# Side-chain requirements for a nanobody against an XRE-family regulator

A site that sets greasy side chains beside a polar loop asks a binder to cover nonpolar surface without stranding groups that would otherwise hydrogen-bond to water. The target, a helix-turn-helix XRE-family transcriptional regulator from Termititenax, posed this problem where a helix bearing methionine and phenylalanine ran into a loop containing asparagine and threonine.

Target sequence: MGLKQIFIANLRKIRRAAGLSQMQLAFHCNTAPSYIGEIEIGRRFPSIEMIEKIAAALQVQPQLLFADQPRAPRRTTPRDFSFLPETLKKDLLKRVTAATQKVLQKY

Starting nanobody: QLQLVESGGGLVQAGGSMRLSCAASGSIIDDAMGWHRQAPGKQRELVAAINKEEPDYDDSVKGRFTISRDNTKNTVYLQMNSLKVEDTAVYYCARAATRRGRPRIYWGQGTQVTVSS

Predicted structure:
């Protein structure tokens, strides 16, 4: 299996596991709405810079996009807030910020 | 601080039309712009997006909604035609920007659209 086909297969699998449509991932990458779809049908291949943006938006390391047998992105799932309700995300961020400020005031 | 301010929401009868506006602080020329909506009890969903003058739409609104932007006014629009009761939601403008090589998402406050039968 060639490197392009490995990338396309991993991208599709990891994107679906993250619950993102092609248009949603394209939006998160600050690209044209059709861009991810064009990659997945083999009409385009992303630059190195775009691969890094795609990996960041999926919250995986870029090398996972080239693994022979990728798993669902388990390593990023415990720290991946994309699936949490917005109210929970805001509450968690508030608690972390407050704790950090409290520690800094001691020192 | 990047700000997005939505306007144009309100009450409209089914079959009617409405235009939403989103004014951004700073230039939007290099950014993907989108409209998301969140109906009561549902997750927020992307319904229209535009980047580099290429629009695309979720299937549920295709043919009825048109996204556009005016880069000189740093404003994005959503023209909504043939509105249905199921289009009732809070509509959020969103901006995807690359800051120091990283994609970041900025959200507006939301504007209520209510479609009555």
């Amino acid at each position: 299996m060639g490197l392009k086909q490995i990338f396309i297969a991993n991208l599709r699998k990891i994107r679906r596991a993250a619950g993102l449509s092609q248009m949603q991932l394209a939006f998160h990458c600050n690209t044209a709405p059709s861009y991810i779809g064009e990659i997945e049908i083999g009409r385009r291949f992303p630059s190195i810079e775009m691969i890094e943006k795609i990996a960041a938006a999926l919250q995986v390391q870029p090398q996972l996009l080239f693994a022979d047998q990728p798993r669902a992105p388990r390593r990023t799932t415990p720290r991946d807030f994309s699936f949490l309700p917005e109210t929970l995300k805001k509450d968690l961020l508030k608690r972390v910020t407050a704790a950090t400020q409290k520690v800094l005031q001691k020192y | 601080q990047l700000q997005l301010v939505e306007s144009g929401g309100g009450l409209v009868q089914a079959g009617g039309s409405m235009r939403l506006s989103c004014a951004a602080s700073g230039s939007i020329i290099d950014d993907a712009m989108g409209w998301h909506r969140q109906a009561p009890g549902k997750q927020r969903e992307l319904v229209a997006a535009i980047n580099k003058e290429e629009p695309d739409y979720d299937d549920s609104v295709k043919g009825r909604f048109t996204i556009s932007r005016d880069n000189t006014k740093n404003t994005v629009y959503l023209q909504m035609n043939s509105l249905k009761v199921e289009d009732t939601a809070v509509y959020y403008c969103a901006r995807a920007a690359t800051r120091r090589g990283r994609p970041r998402i900025y959200w507006g406050q939301g504007t209520q659209v209510t479609v009555s039968s």

All structures and binding outcomes here were predicted computationally, and none was measured in an experiment. Residues are numbered sequentially along each chain, not by an antibody scheme.

In the starting model, binder A32, H36, L46, A94, A96 and I105 surrounded target F27. Binder D30, A32, N51 and T98 hydrogen-bonded to target N30 in the loop, while binder E54 and D56 met target P33. Each mutant was made from, and compared with, the best design so far, called the template.

1. A96→Q/A97→T was predicted to bind much more weakly than the starting nanobody. In CDR3, A96 had rested on target F27 and N30, whereas A97 only grazed N30. The mutant could not be placed reliably on the target. Glutamine may have been too long for position 96, although neither substitution was tested alone.

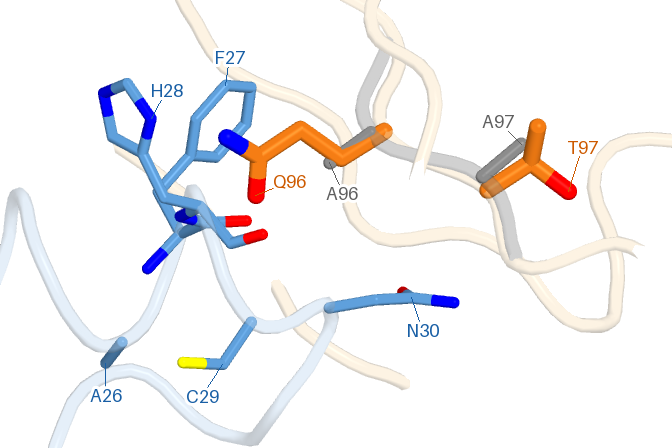
A96→Q/A97→T overlaid on the template pose near target F27 and N30, with old side chains gray, new ones orange and target residues blue. Only one of the repeated predictions is pictured each time, with dashes for its possible hydrogen bonds; the text goes by what most predictions agree on, which may be fewer bonds.

2. M33→L/A96→N was predicted to bind more tightly and became the template. Binder N96 kept the contact with target F27 and hydrogen-bonded to the backbone of F27 and H28, suggesting that a short amide could fit here. Position 33 in CDR1 remained marginal to the interface. Elsewhere, binder A49 gained contact with target P33, while binder H36 left F27 and E54 lost its bond to the target S34 backbone. Credit could not be divided between the substitutions.

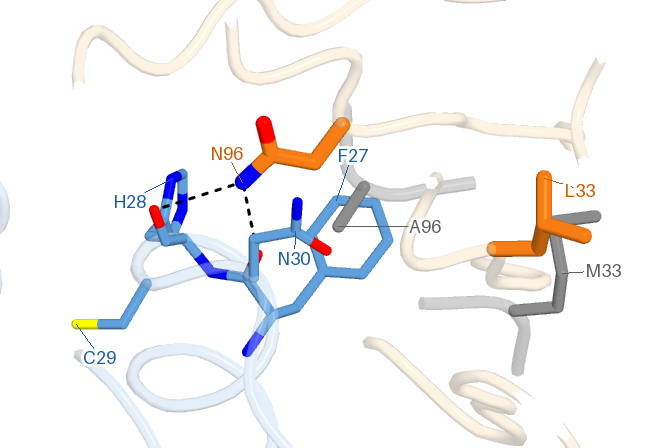
M33→L/A96→N beside target F27, H28 and N30.

3. With N51→P, predicted binding was far weaker. This CDR2 asparagine had hydrogen-bonded to target N30 and the backbone of N30 and T31, and no dependable complex emerged with proline. Proline cannot donate such bonds and may also have distorted CDR2.

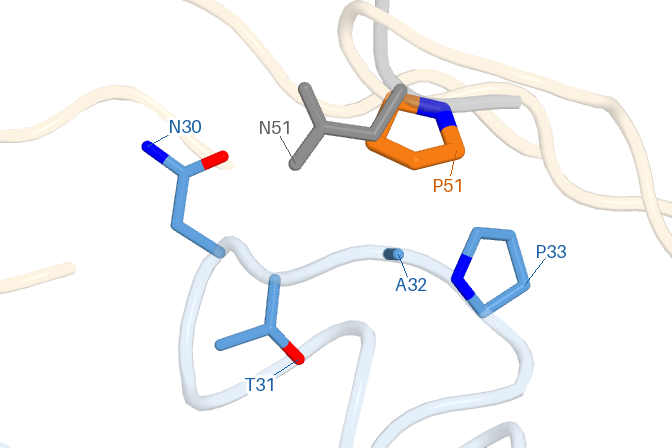
N51→P overlaid on the template pose near target N30 and T31.

4. D30→N/Y57→G was also expected to bind much more weakly. Binder D30 and Y57 had only brushed target N30 and M23, respectively, so their contacts did not explain why the mutant lacked a credible pose.

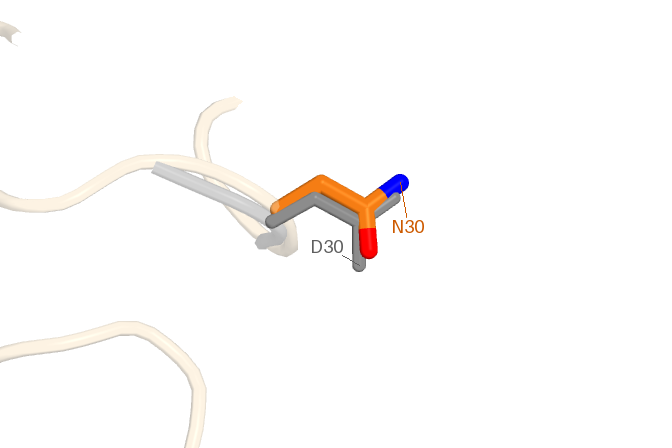
D30→N overlaid on the template pose, with no target residue close enough to draw.

5. D31→S/A49→K greatly weakened predicted binding. Binder D31 had scarcely reached target N30, but A49 in CDR2 had sat against target M23 and P33. The mutant's placement was uncertain, plausibly because a long, charged lysine did not suit that nonpolar space, though the serine may have contributed.

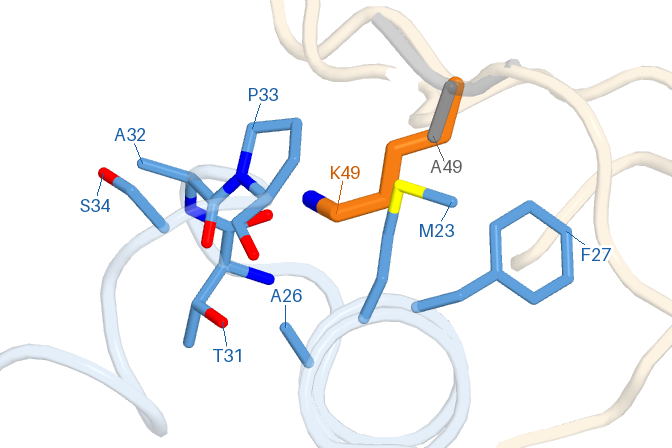
A49→K overlaid on the template pose near target M23, F27 and P33.

6. The single substitution N51→F tightened predicted binding and was carried forward. The asparagine's hydrogen bonds gave way to packing across target N30, T31 and A32. Even a polar loop offers carbon atoms and flat peptide groups, and covering them with a ring was apparently worth more than the lost bonds.

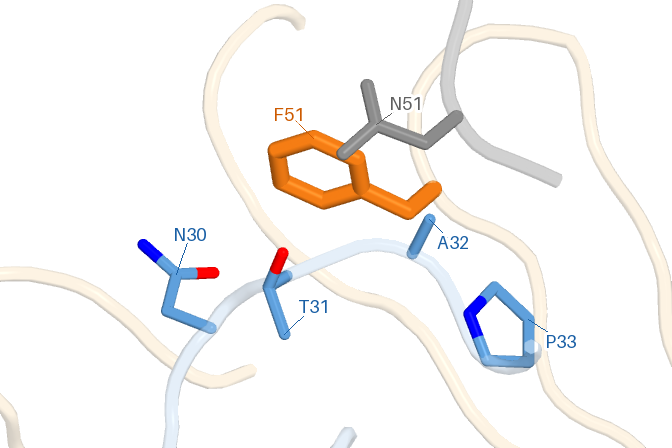
N51→F against target N30, T31 and A32.

7. F51→M was predicted to bind more weakly. Methionine contacted target A26, F27 and P33 instead of the loop stretch from N30 to A32, although binder E54 regained its bond to the target S34 backbone. Hydrophobicity alone therefore seemed insufficient without coverage of that stretch.

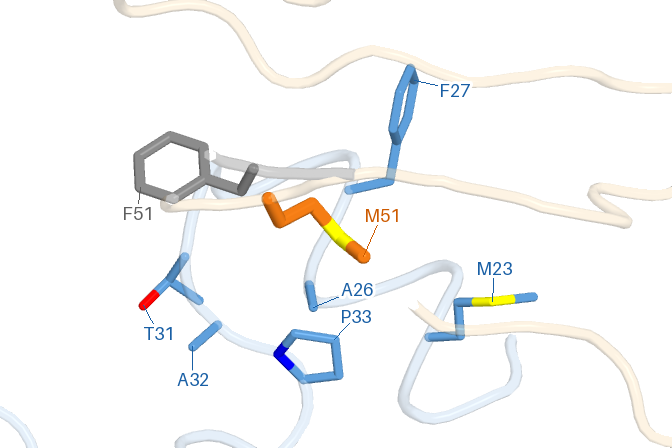
F51→M near target A26, F27 and P33, with the template overlaid on the mutant pose.

8. D58→G/R95→W left predicted binding about the same, and the template was retained. Before and after, binder position 58 only skimmed target M23 and position 95 only skimmed target F27, consistent with peripheral roles. The backbone hydrogen bond from binder D30 to target N30 was lost without evident cost.

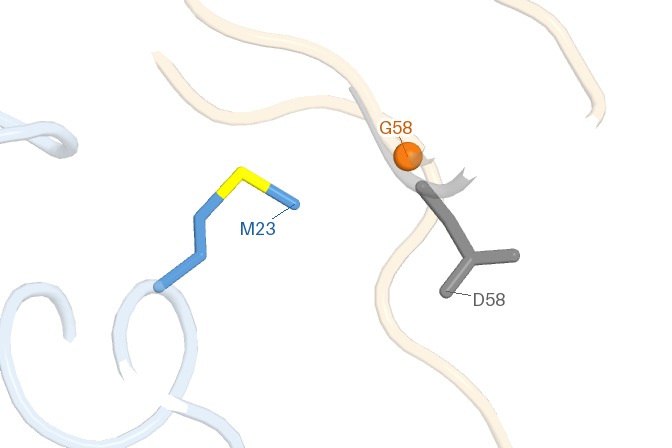
D58→G beside target M23.

9. For D56→L/I105→Y, the prediction was weaker binding. Binder L56 kept the aspartate's contacts with target M23 and P33 and added S34. In CDR3, however, Y105 hardly reached target F27 and H28, where isoleucine had packed, and binder D30 lost its backbone bond to target N30. A poorer fit of the tyrosine was a plausible cause, but it was not isolated.

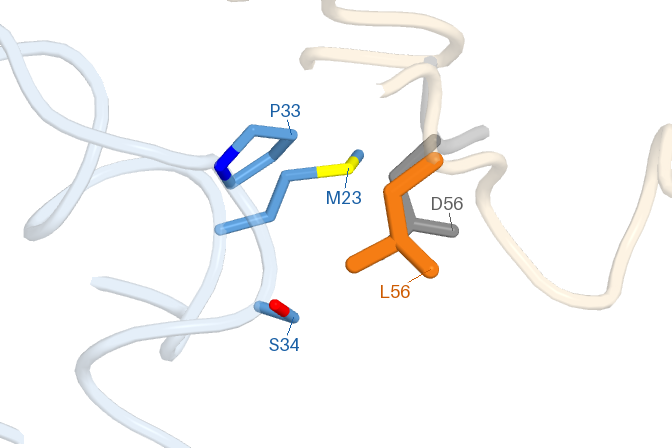
D56→L beside target M23, P33 and S34.

10. N96→A/P103→V was predicted to bind more tightly, giving a new template. Binder A96 gave up the asparagine's hydrogen bonds but still lay against target F27 and N30. Whereas P103 had made no steady contact, V103 packed against target C29, N30 and K53. Binder T98 gained hydrogen bonds to target N30 and K53, and binder E54 one to the target S34 backbone. Valine may have seated CDR3 more closely, although the gain belonged to the pair.

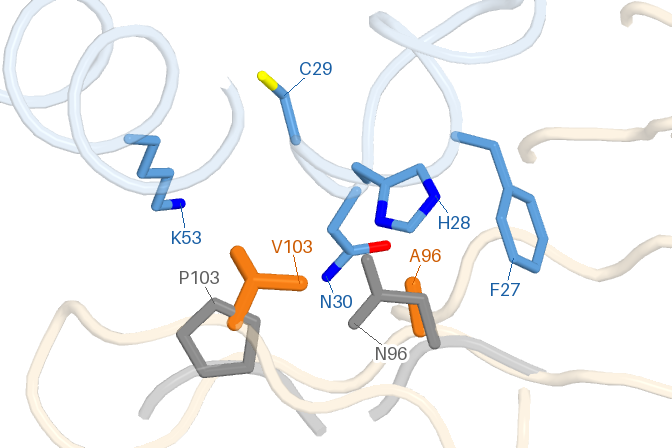
N96→A/P103→V near target F27, C29, N30 and K53.

11. F51→Q/V103→Q was computed to bind far more weakly. Binder Q51 hydrogen-bonded to target N30 and A32 but packed only against T31, and Q103 kept target C29 and N30 while losing K53. The bond from binder T98 to target K53 and the contact of binder I105 with target H28 also disappeared. The new polar bonds apparently did not repay these losses.

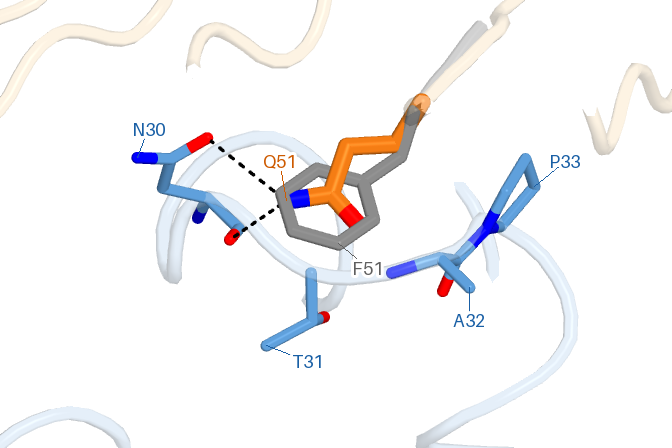
F51→Q beside target N30, T31 and A32.

12. Weaker binding was predicted for P55→K/Y57→I. Both CDR2 positions stayed at the fringe, near target P33 and M23, respectively. Binder E54 gained contact with target A32 and binder D30 lost its bond to target N30, but these shifts offered no clear explanation.

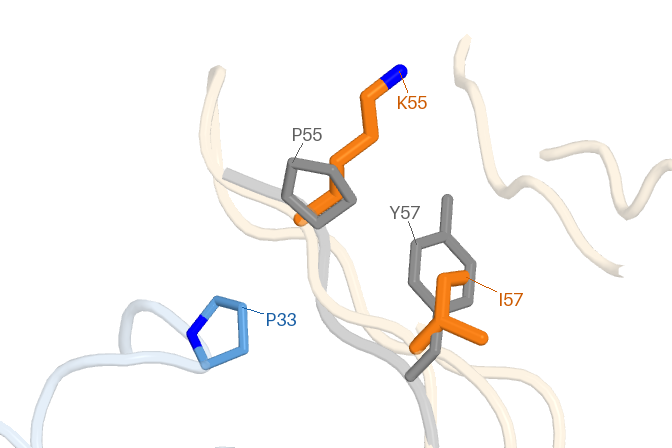
P55→K/Y57→I near target P33, with the template overlaid on the mutant pose.

13. A32→D/Y57→M sharply reduced predicted binding. In CDR1, binder A32 had packed against target F27 and N30 and made a backbone hydrogen bond to N30, while binder Y57 was peripheral. No reliable pose was obtained. Burying a carboxylate beside an aromatic ring was a likely penalty, though a cost from losing the tyrosine could not be excluded.

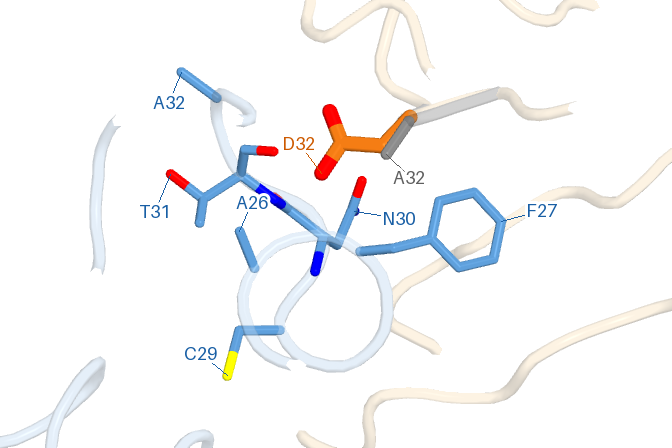
A32→D overlaid on the template pose near target F27 and N30.

14. The Y57→L/A94→N mutant was expected to bind much more weakly. Binder A94 had lain against target F27, Y57 had only grazed target M23, and the mutant found no convincing position. A larger, polar residue may have crowded F27, but its effect was confounded with the substitution at 57.

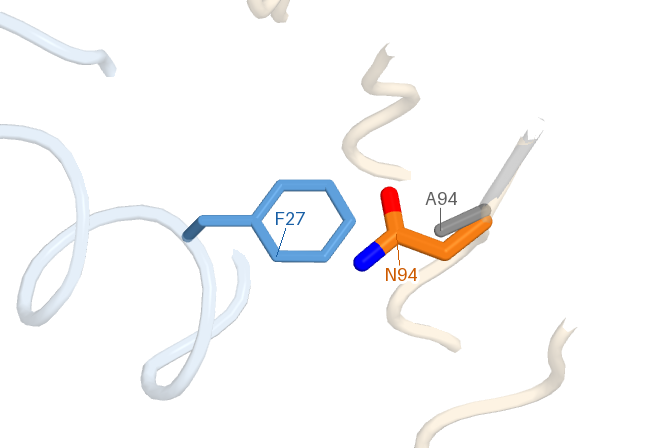
A94→N overlaid on the template pose beside target F27.

15. G34→A/F51→N was predicted to bind more weakly. Binder A34 added packing against target F27, but N51 contacted only target T31 and A32, without its earlier hydrogen bonds, and binder T98 lost its bond to target K53. This agreed with the preference for phenylalanine in mutant 6 and left the effect of A34 unresolved.

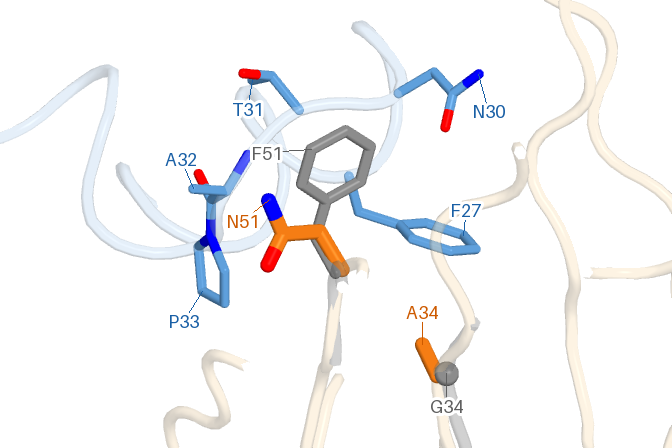
G34→A/F51→N near target F27, T31 and A32.

16. After F51→K/R100→G, predicted binding was essentially unchanged, so the template stood. Like phenylalanine, binder K51 spanned target N30, T31 and A32, and it also hydrogen-bonded to N30. Binder position 100 made no steady contact in either form, and T98 lost its bond to target K53. Lysine's long carbon chain may have stood in for the ring.

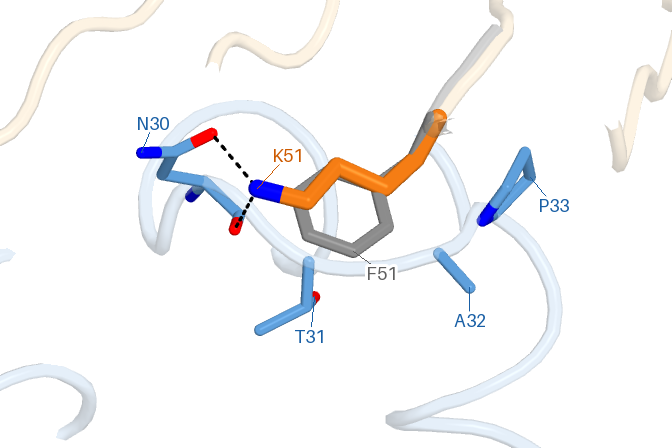
F51→K beside target N30, T31 and A32.

17. E54→D/P55→L gave far weaker predicted binding. Binder E54 had packed against target P33 and hydrogen-bonded to both the side chain and backbone of target S34, while P55 had made little contact. The mutant could not be positioned with confidence. Aspartate may have been too short to reach S34, or removing the proline may have loosened CDR2.

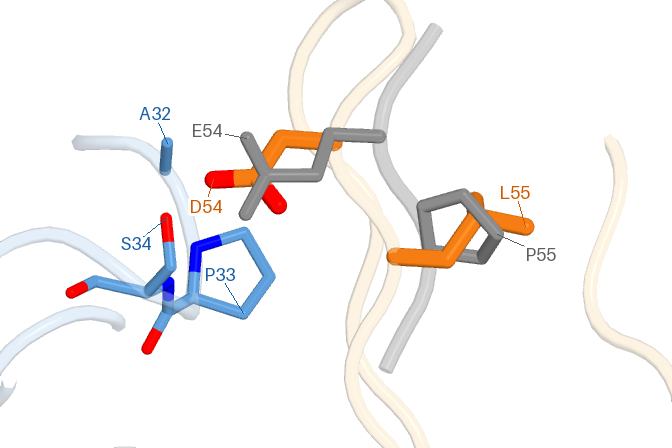
E54→D/P55→L overlaid on the template pose near target P33 and S34.

18. V103→H alone was predicted to bind much more weakly. Histidine exchanged valine's packing against target C29, N30 and K53 for a hydrogen bond to the target H28 backbone, and binder D30 lost its bond to target N30. This was the most direct indication that position 103 suited a compact, nonpolar side chain.

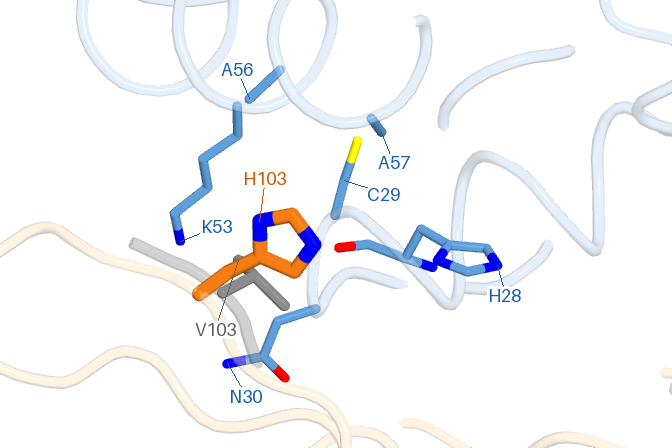
V103→H near target H28, C29, N30 and K53.

19. Much weaker binding was predicted for A32→Q. Binder Q32 kept the contact with target F27 and the backbone bond to N30, and added a bond to the target T31 backbone, but it no longer packed against N30. Together with mutant 13, this suggested that the position poorly tolerated larger, polar side chains.

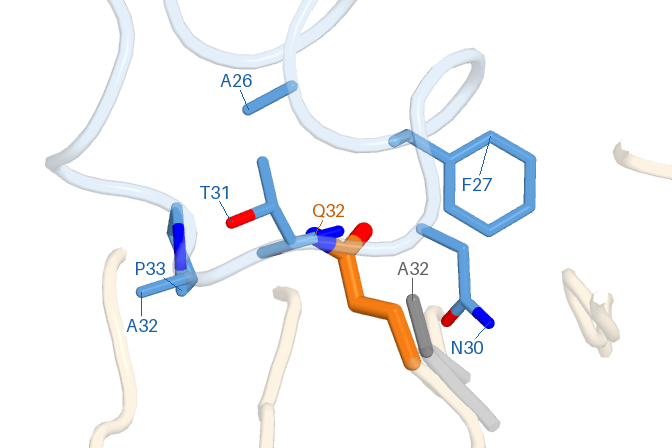
A32→Q near target F27, N30 and T31.

The best design overall was mutant 10, which differed from the start by M33→L/N51→F/P103→V, position 96 having returned to alanine. It was predicted to bind far more tightly than the starting nanobody, and its interface was modelled with confidence.

Final nanobody: QLQLVESGGGLVQAGGSMRLSCAASGSIIDDALGWHRQAPGKQRELVAAIFKEEPDYDDSVKGRFTISRDNTKNTVYLQMNSLKVEDTAVYYCARAATRRGRVRIYWGQGTQVTVSS

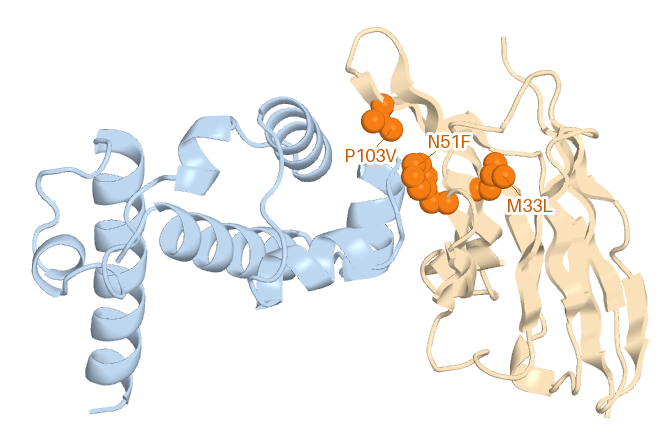
The final complex, with the target pale blue, the binder pale orange and side chains that differ from the start as orange spheres.

The predictions favored a close, largely nonpolar enclosure for target F27, formed by small alanines at binder positions 32, 94 and 96 together with H36, L46 and I105. Asparagine was also accommodated at 96. At binder position 51 they favored a side chain spanning target N30, T31 and A32, which phenylalanine provided and lysine appeared to match in a double mutant. At 103 they favored compact valine against target C29, N30 and K53. Binder A49 and D56 covered target M23, and hydrogen bonds completed the interface, running from binder D30, A32 and T98 to target N30, from T98 to target K53, and from binder E54 to target S34.

Single substitutions argued against glutamine at binder position 32, proline or methionine at 51, and histidine at 103. Paired substitutions cautioned, less decisively, against charge at 32 or 49, asparagine at 94, glutamine at 96, tyrosine at 105, shortening E54 and replacing Y57. Overall, the predictions favored keeping close packing on the target's phenylalanine and adjoining loop over trading it for extra hydrogen bonds.